# Side-chain changes in a minibinder against an HTH domain-containing protein

The target was an HTH domain-containing protein from Pseudomonadota.

Target sequence: MLDVIGQRQRTVLNLLLENKEGLTIDQMAASLGITRTAVREHVGSLERDRLVAPGAFALSTGGRPGRRYALTARGLAMFPKHYDLMARMLLEALTQRLGSAEAERELRALGAKLATQLKSKVAGRSLPERARAVAALMRELGYEASARESGETSIEALNCVYHELAQADQTVCALDLALIEDLTDAQVEHRACMARGDNACVFCLRQKSEIRNQKSEA

Starting binder sequence: MSKKEKVEKLLEEFEKKLTNPEEYRVFLLVELVFSVLVRQADKKGMSEDERDEELEEFKDFLKEFEGFR

The predicted pose of the binder on its target:
């Protein structure tokens, strides 16, 4: 009888889920506390089932490069709620049907529509207050977002489900940009983007409206 | 019940069962792709059978991800 997924194989899959760029046999053995031979046997079984695949070589500080193994799309599908993979496939489907320019327009329109539904939940007389409120609301929507006031008011988001898709195309950020622009009623500069390889998405905010708005509410 | 209506019901049930706050953002993309598929089918004058085939393919795509089954 063929058991495709045993307990140890699931442990290897979980480890690779946490390390989507892949790990070497040595790294997996160290992390799991088992021998390299045991890891090779588990990885071999998973590779035969097309759940993992070899990828780019990793250079180790130990002097010998090792082949990295990572989850395939089939391997990721063994886990519930793989939203980063799903988002990438959905954005590919959208872009293939519409082209990048129209996909960007649709994503921007979606962000604006969502903002209209949520705008009553954003309060604040000043731009920093509104930015904090919007960052809090974005966290309720599943972002790892925070407001910052170091010089300029900005919103930083640390989760980007579109990272690899958007390496050459920033279309995927249009939803977030439109959402933030409309909720804060501010000019937004997309200062940093994980889709371009930055460490986070950073949206810098500048006031559209006159400073008078803050004074007129007294 | 049409295939469009069946997919609409599936999406409503998935929305109610979202268990991770981050899931909602991805769900917005799912709804957008669905709306684009329907609008393009209407624009192109697709037969009901052609539209239903595309909707079935979309449903099959969703089922590949365990979190939407």
């Amino acid at each position: 009888m063929l058991d495709v997924i045993g307990q140890r194989q699931r442990t290897v899959l979980n480890l690779l889920l946490e390390n989507k760029e892949g790990l070497t046999i040595d790294q997996m053995a160290a992390s799991l506390g088992i021998t390299r031979t045991a890891v090779r046997e588990h990885v071999g079984s998973l590779e035969r089932d097309r759940l993992v695949a070899p990828g780019a070589f990793a250079l180790s500080t130990g002097g010998r490069p090792g082949r990295r193994y990572a989850l395939t799309a089939r391997g990721l599908a063994m886990f519930p709620k793989h939203y980063d993979l799903m988002a990438r496939m959905l954005l590919e489907a959208l872009t293939q049907r519409l082209g990048s320019a129209e996909a960007e327009r649709e994503l921007r329109a979606l962000g604006a529509k969502l903002a209209t539904q949520l705008k009553s939940k954003v309060a604040g007389r000043s731009l920093p207050e509104r930015a904090r409120a919007v960052a809090a609301l974005m966290r309720e929507l599943g972002y790892e977002a925070s407001a910052r006031e170091s010089g300029e008011t900005s919103i930083e988001a640390l989760n980007c489900v579109y990272h690899e898709l958007a390496q050459a195309d920033q279309t995927v950020c249009a939803l977030d940009l439109a959402l933030i622009e409309d909720l804060t009623d501010a000019q937004v500069e997309h200062r940093a983007c994980m889709a371009r390889g930055d460490n986070a998405c950073v949206f810098c905010l500048r006031q559209k409206s006159e400073i008078r708005n803050q004074k007129s509410e007294a | 019940m049409s295939k469009k209506e069946k997919v609409e019901k599936l999406l409503e049930e998935f929305e109610k069962k979202l268990t991770n706050p981050e899931e909602y953002r991805v769900f917005l993309l799912v709804e957008l792709v669905f709306s684009v598929l329907v609008r393009q089918a209407d624009k192109k004058g697709m037969s009901e059978d052609e539209r239903d085939e595309e909707l079935e393919e979309f449903k099959d795509f969703l089922k590949e991800f365990e979190g939407f089954r």

All structures and effects on binding were computed, not measured, and may be mistaken.

## 1. p.Glu22Gln/p.Val33Leu

In helix 2 of the starting binder, Glu22 grazed target Leu141 and Gly142, while Val33 lay against target Leu90 and Leu94. The paired changes were favored by the calculation and gave the new working design.

Gln22 met target Tyr83 and Leu141 and hydrogen-bonded to the Glu140 and Leu141 backbone; Leu33 contacted target Ala93 and Leu94. An amide can donate hydrogen bonds that a carboxylate cannot, which may have helped, although neither change was tested alone.

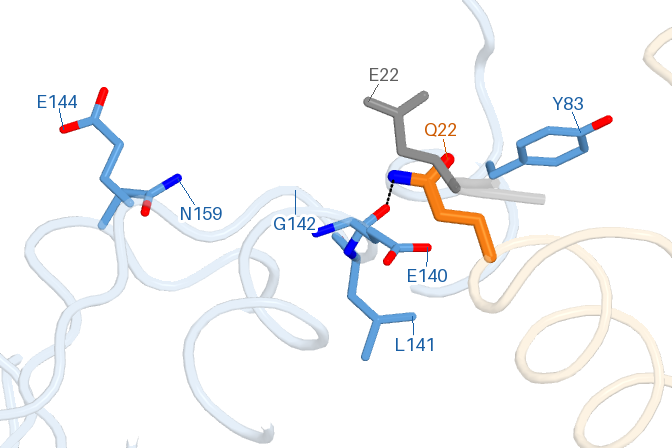
p.Glu22Gln, with the old side chain gray, the new one orange, and target residues including Tyr83, Glu140 and Leu141 blue. In every panel, a dashed line is a polar contact in that particular model; the text goes by what most predictions agree on, which may be fewer bonds.

## 2. p.Tyr24Arg

Binder Tyr24, in helix 2, rested against target Leu114 and Gln117. Predicted affinity hardly moved, and the change was not kept. Arginine found no lasting partner, suggesting that the ring's contacts had contributed little.

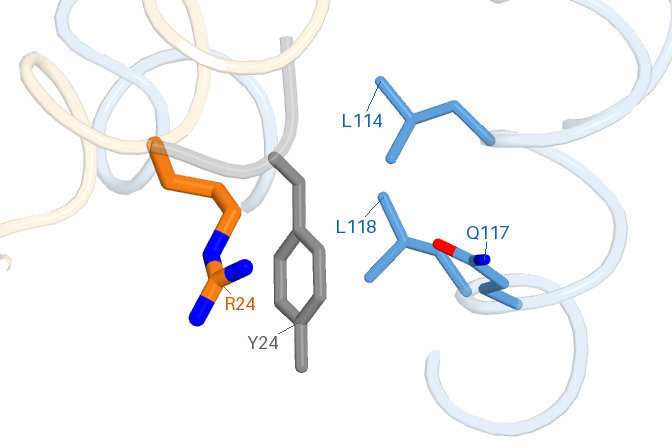
p.Tyr24Arg beside target Leu114, Gln117 and Leu118.

## 3. p.Tyr24Arg/p.Leu37Ile/p.Glu64Ala/p.Phe68Gln

In binder helix 2, Tyr24 touched target Leu114 and Gln117, and Leu37 touched target Arg97. In helix 3, Glu64 lacked a stable partner and Phe68 met target His82. The combination outperformed the working design in silico and replaced it.

Gln68 hydrogen-bonded to the target backbone at Leu76, Phe79, Lys81 and His82, and Ala64 settled against target Ala77 and Met86. Ile37 retained the Arg97 contact, while Arg24 only skimmed the surface. The gain plausibly arose in helix 3, but could not be assigned to one change.

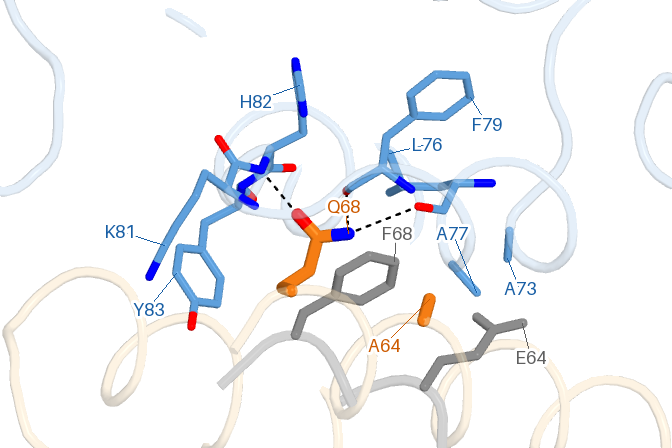
p.Phe68Gln/p.Glu64Ala with target Leu76, Ala77, Phe79, Lys81 and His82.

## 4. p.Leu29Ala

Binder Leu29, in helix 2, sat among target Ala87, Leu90, Leu91, Leu110 and Leu175. Predicted affinity fell sharply, so leucine stayed. Alanine reached only Leu90, probably leaving this hydrophobic pocket largely empty.

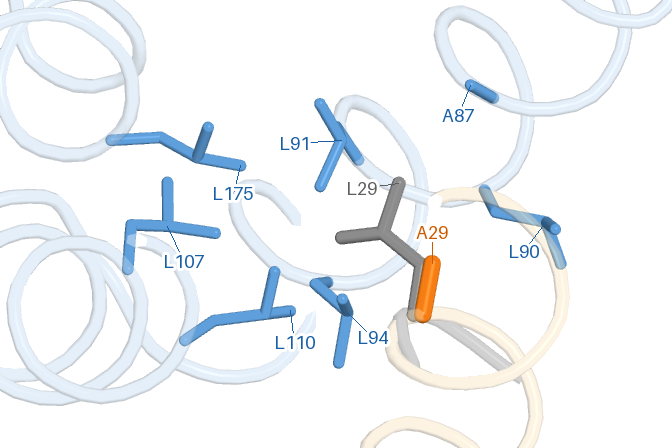
p.Leu29Ala among target Ala87, Leu90, Leu91, Leu110 and Leu175.

## 5. p.Leu33His/p.Ala64Glu

Binder Leu33 contacted target Leu90, Ala93 and Leu94, and binder Ala64 contacted Ala77 and Met86. The calculation strongly disfavored this design, which was discarded.

The binder shifted on the target, His33 lost Leu94, and Glu64 made no persistent contact. Polar groups probably suited these nonpolar patches poorly, though their separate costs were unresolved.

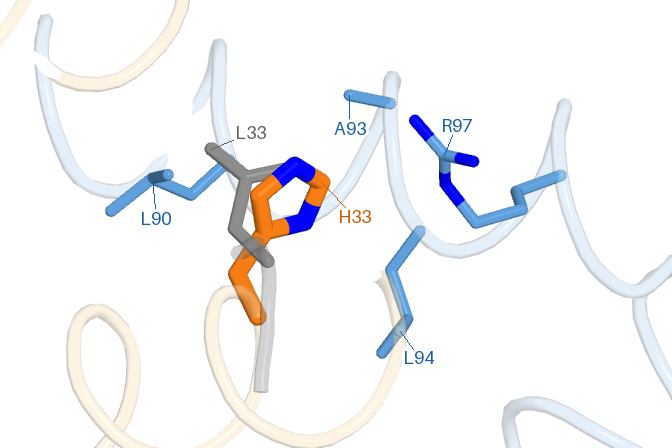
p.Leu33His near target Leu90, Ala93, Leu94 and Arg97.

## 6. p.Leu28Lys/p.Lys63Glu

Leu28 in binder helix 2 lay against target Leu110, Lys113 and Leu114; Lys63 in helix 3 was near the similarly charged target Arg74. These changes were predicted to weaken binding greatly and were dropped.

The binder could no longer be placed reliably, so its new contacts were unknown. Since Glu63 should have relieved repulsion, the likelier cause was Lys28, which would bring a positive charge beside two leucines and a lysine.

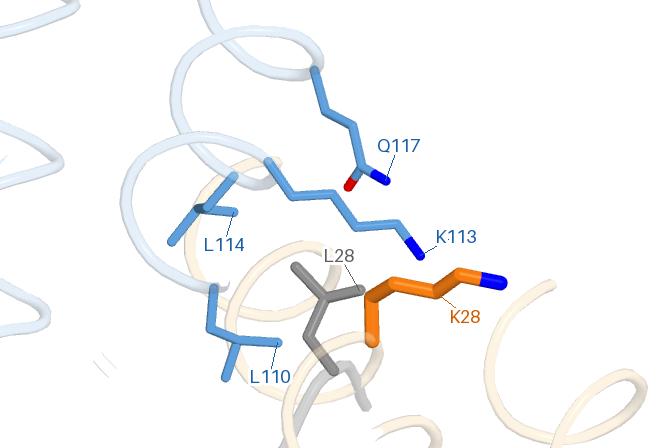
p.Leu28Lys, overlaid on the working design's pose, with target Leu110, Lys113, Leu114 and Gln117.

## 7. p.Leu29Trp

Tryptophan replaced binder Leu29 in the pocket formed by target Ala87 and its neighboring leucines. The design underperformed in silico and was set aside. Trp29 gained target Leu107 but lost Ala87, suggesting that the large, rigid ring fitted less comfortably than leucine.

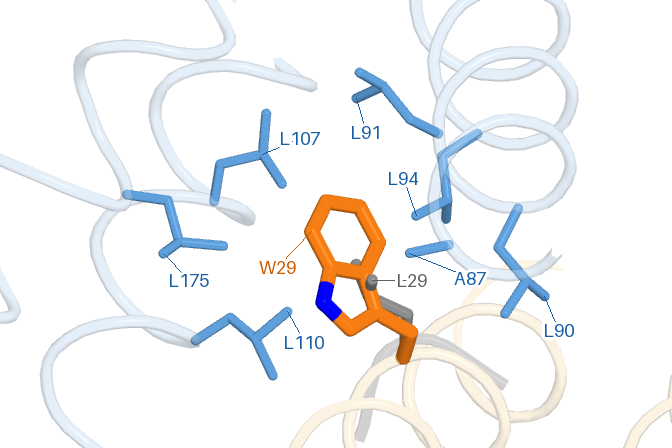
p.Leu29Trp among target Ala87, Leu90, Leu91, Leu107 and Leu110.

## 8. p.Asp42Lys

Binder Asp42, in helix 2, had no consistent contact with the target. The calculation was essentially indifferent to the charge reversal, and aspartate remained. Lys42 also found no partner, presumably lying too far from the target to matter.

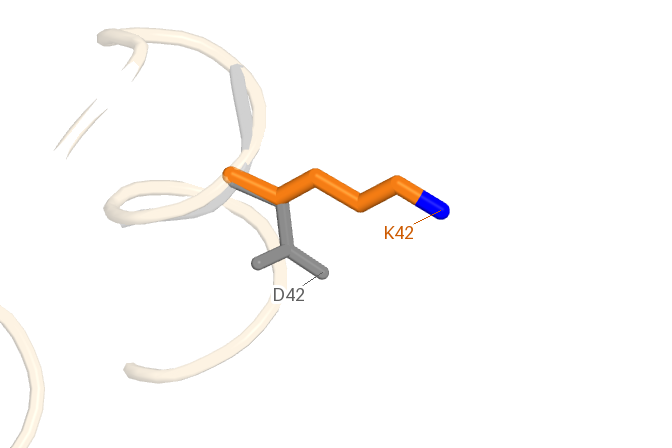
p.Asp42Lys, with no target residue near enough to draw.

## 9. p.Val30Met

Binder Val30, in helix 2, touched target Leu90. Predicted affinity rose with methionine, which entered the working design.

Met30 kept Leu90 and also reached target Met86, while binder Val26 gained Ala87. The longer, flexible side chain probably covered this nonpolar helix face more fully, outweighing losses elsewhere, including a hydrogen bond from binder Arg25 to target Tyr143.

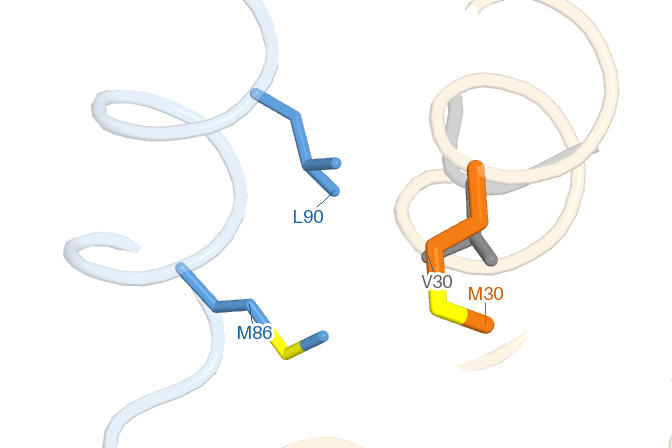
p.Val30Met beside target Met86 and Leu90.

## 10. p.Gly67Phe/p.Gln68Leu

Near the end of binder helix 3, Gly67 brushed target Ala77 and Pro80, and Gln68 hydrogen-bonded to the target backbone. The design performed comparably in silico and was not adopted.

Phe67 leaned on Ala77. Leu68 gave up glutamine's hydrogen bonds but lay along target Lys81, His82 and Tyr83, bonding to the last through its own backbone. New packing may have offset the lost bonds, or those bonds may have mattered little.

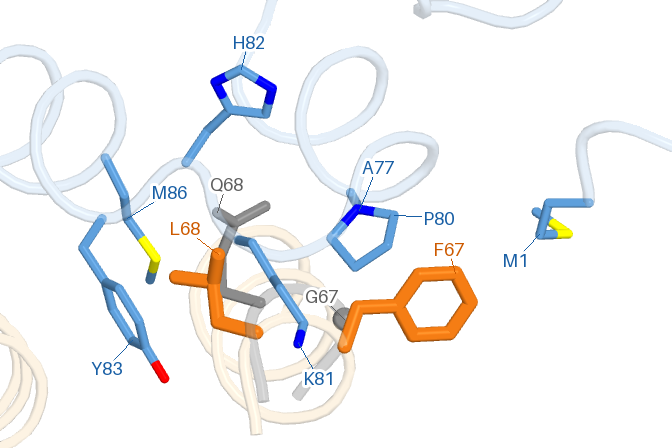
p.Gly67Phe/p.Gln68Leu with target Ala77, Pro80, Lys81, His82 and Tyr83.

## 11. p.Ala64Arg

Binder Ala64 faced target Ala77 and Met86. Arginine left predicted affinity about level and was not retained. It kept only the Met86 contact, and the salt bridge from binder Asp60 to target Arg74 disappeared, so neither that bridge nor a small residue here seemed essential.

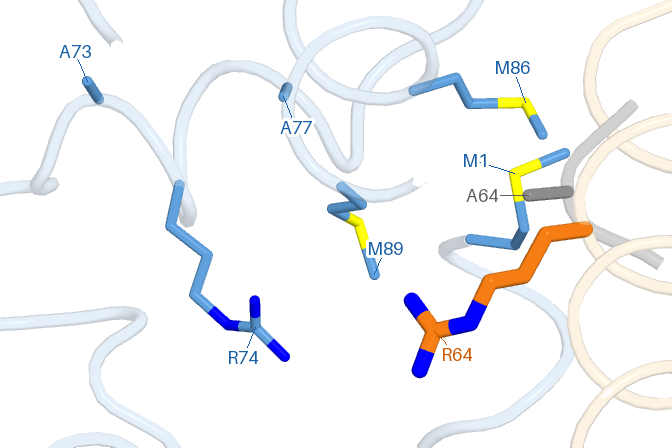
p.Ala64Arg near target Arg74, Ala77 and Met86.

## 12. p.Arg24Thr/p.Arg25Val/p.Leu29Glu/p.Val36Ile

Along binder helix 2, Arg24 scarcely reached the target, while Arg25 touched target Leu114 and hydrogen-bonded to Tyr162 and the Leu141 backbone. Binder Leu29 occupied its pocket, and Val36 met target Arg97 and Leu98. The calculation showed no clear preference, so the working design stood.

Thr24 contacted target Gln117 and Leu118, Val25 kept arginine's packing without its hydrogen bonds, and Ile36 added target Glu106. Glu29 touched target Ala87 and Leu90 and hydrogen-bonded to Tyr162. That bond and a roughly leucine-like size may explain how a charge was tolerated, although the other changes could have masked a cost.

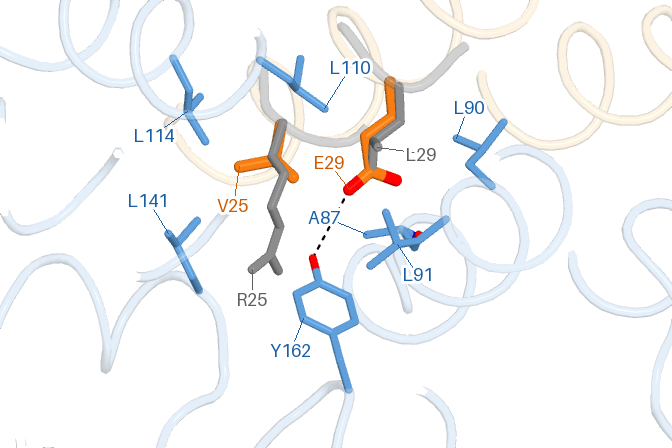
p.Leu29Glu/p.Arg25Val with target Ala87, Leu90, Leu114, Leu141 and Tyr162.

## 13. p.Arg24Leu/p.Ala64Ile

Binder Arg24 grazed target Leu114, Gln117 and Leu118, and binder Ala64 touched Ala77 and Met86. Binding was predicted to stay much the same, and neither change was kept. Leu24 engaged its neighbors more closely and Ile64 added target Ala73, but extra contact at these apparently permissive sites brought no evident benefit.

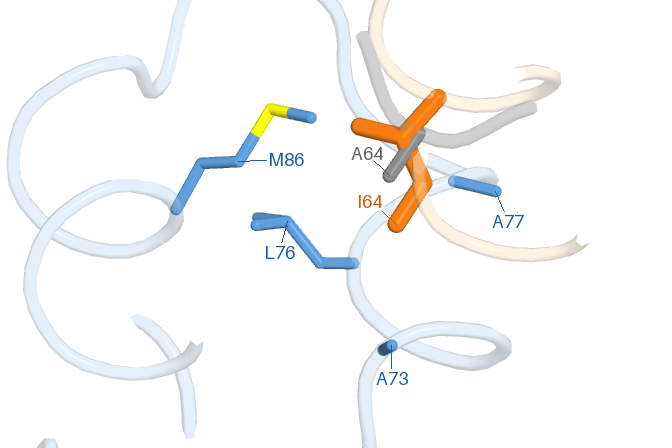
p.Ala64Ile beside target Ala73, Leu76, Ala77 and Met86.

## 14. p.Pro21Leu

Pro21, early in binder helix 2, nestled among target Leu118, Lys121, Leu137, Glu140 and Leu141. Leucine roughly matched it in silico, and proline stayed. Leu21 preserved all these contacts except Lys121, suggesting that either nonpolar residue could cover the patch.

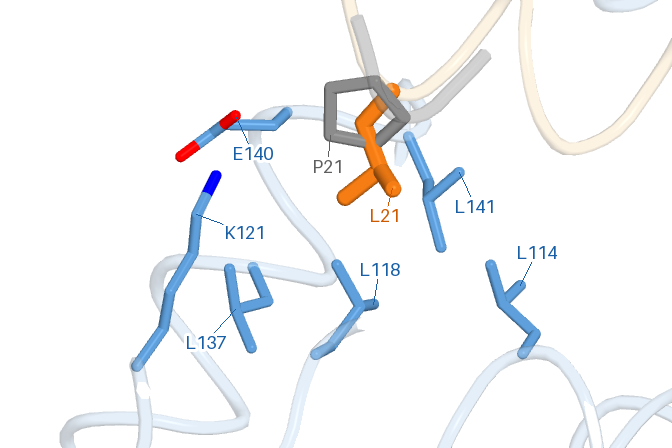
p.Pro21Leu among target Leu118, Lys121, Leu137, Glu140 and Leu141.

## 15. p.Pro21Asp/p.Val26Tyr/p.Ala64Ile/p.Phe65Leu

Binder Pro21 occupied the same patch, and Val26 touched target Tyr83, Met86 and Ala87. Binder Ala64 and Phe65 both met target Met86, with Ala64 also reaching Ala77. Predicted affinity fell, and the design was rejected.

Asp21 formed a salt bridge with target Lys121 but approached the negative Glu140. Tyr26 exchanged target Ala87 for Leu90, Ile64 exchanged Ala77 for Ala73, and Leu65 kept Met86. Repulsion at position 21 or crowding at 26 could have been responsible, but neither was isolated.

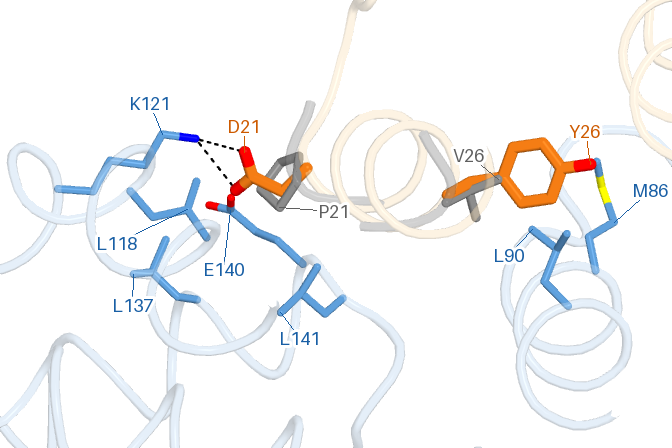
p.Pro21Asp/p.Val26Tyr with target Met86, Leu90, Lys121 and Glu140.

## The final design and the target's preferences

Design 9 was the best overall, carrying p.Glu22Gln/p.Tyr24Arg/p.Val30Met/p.Val33Leu/p.Leu37Ile/p.Glu64Ala/p.Phe68Gln. It far outperformed the starting binder in silico, with a confidently predicted interface.

Final sequence: MSKKEKVEKLLEEFEKKLTNPQERRVFLLMELLFSVIVRQADKKGMSEDERDEELEEFKDFLKAFEGQR

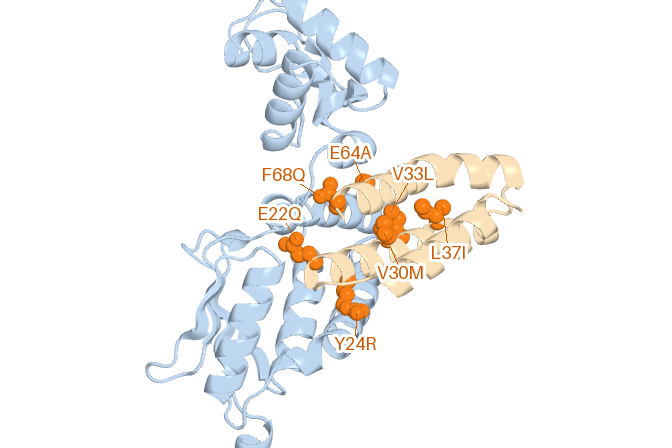
The final complex, with the target pale blue, the binder pale orange, and side chains differing from the start as orange spheres.

The predictions favored a nonpolar face on binder helix 2, with Leu28, Leu29, Met30, Leu32 and Leu33 covering the target surface around Met86, Leu90, Leu94 and Leu110. Position 29 suited a medium-sized side chain, and position 30 benefited from methionine's reach. Binder Phe61 and Phe65 extended this face from helix 3.

Around it, binder Gln22 and Gln68 hydrogen-bonded to the target backbone, though both arrived with other changes and Gln68 appeared replaceable. Binder Glu31, Arg39 and Glu54 paired with target Lys113, Glu102/Glu106 and Arg97, respectively. Binder positions 24, 42 and 64 tolerated substitution.

The predictions argued against alanine or tryptophan at binder position 29. Less certainly, because the evidence came from combined changes, they also disfavored lysine at 28, histidine at 33 with glutamate at 64, and aspartate at 21 with tyrosine at 26.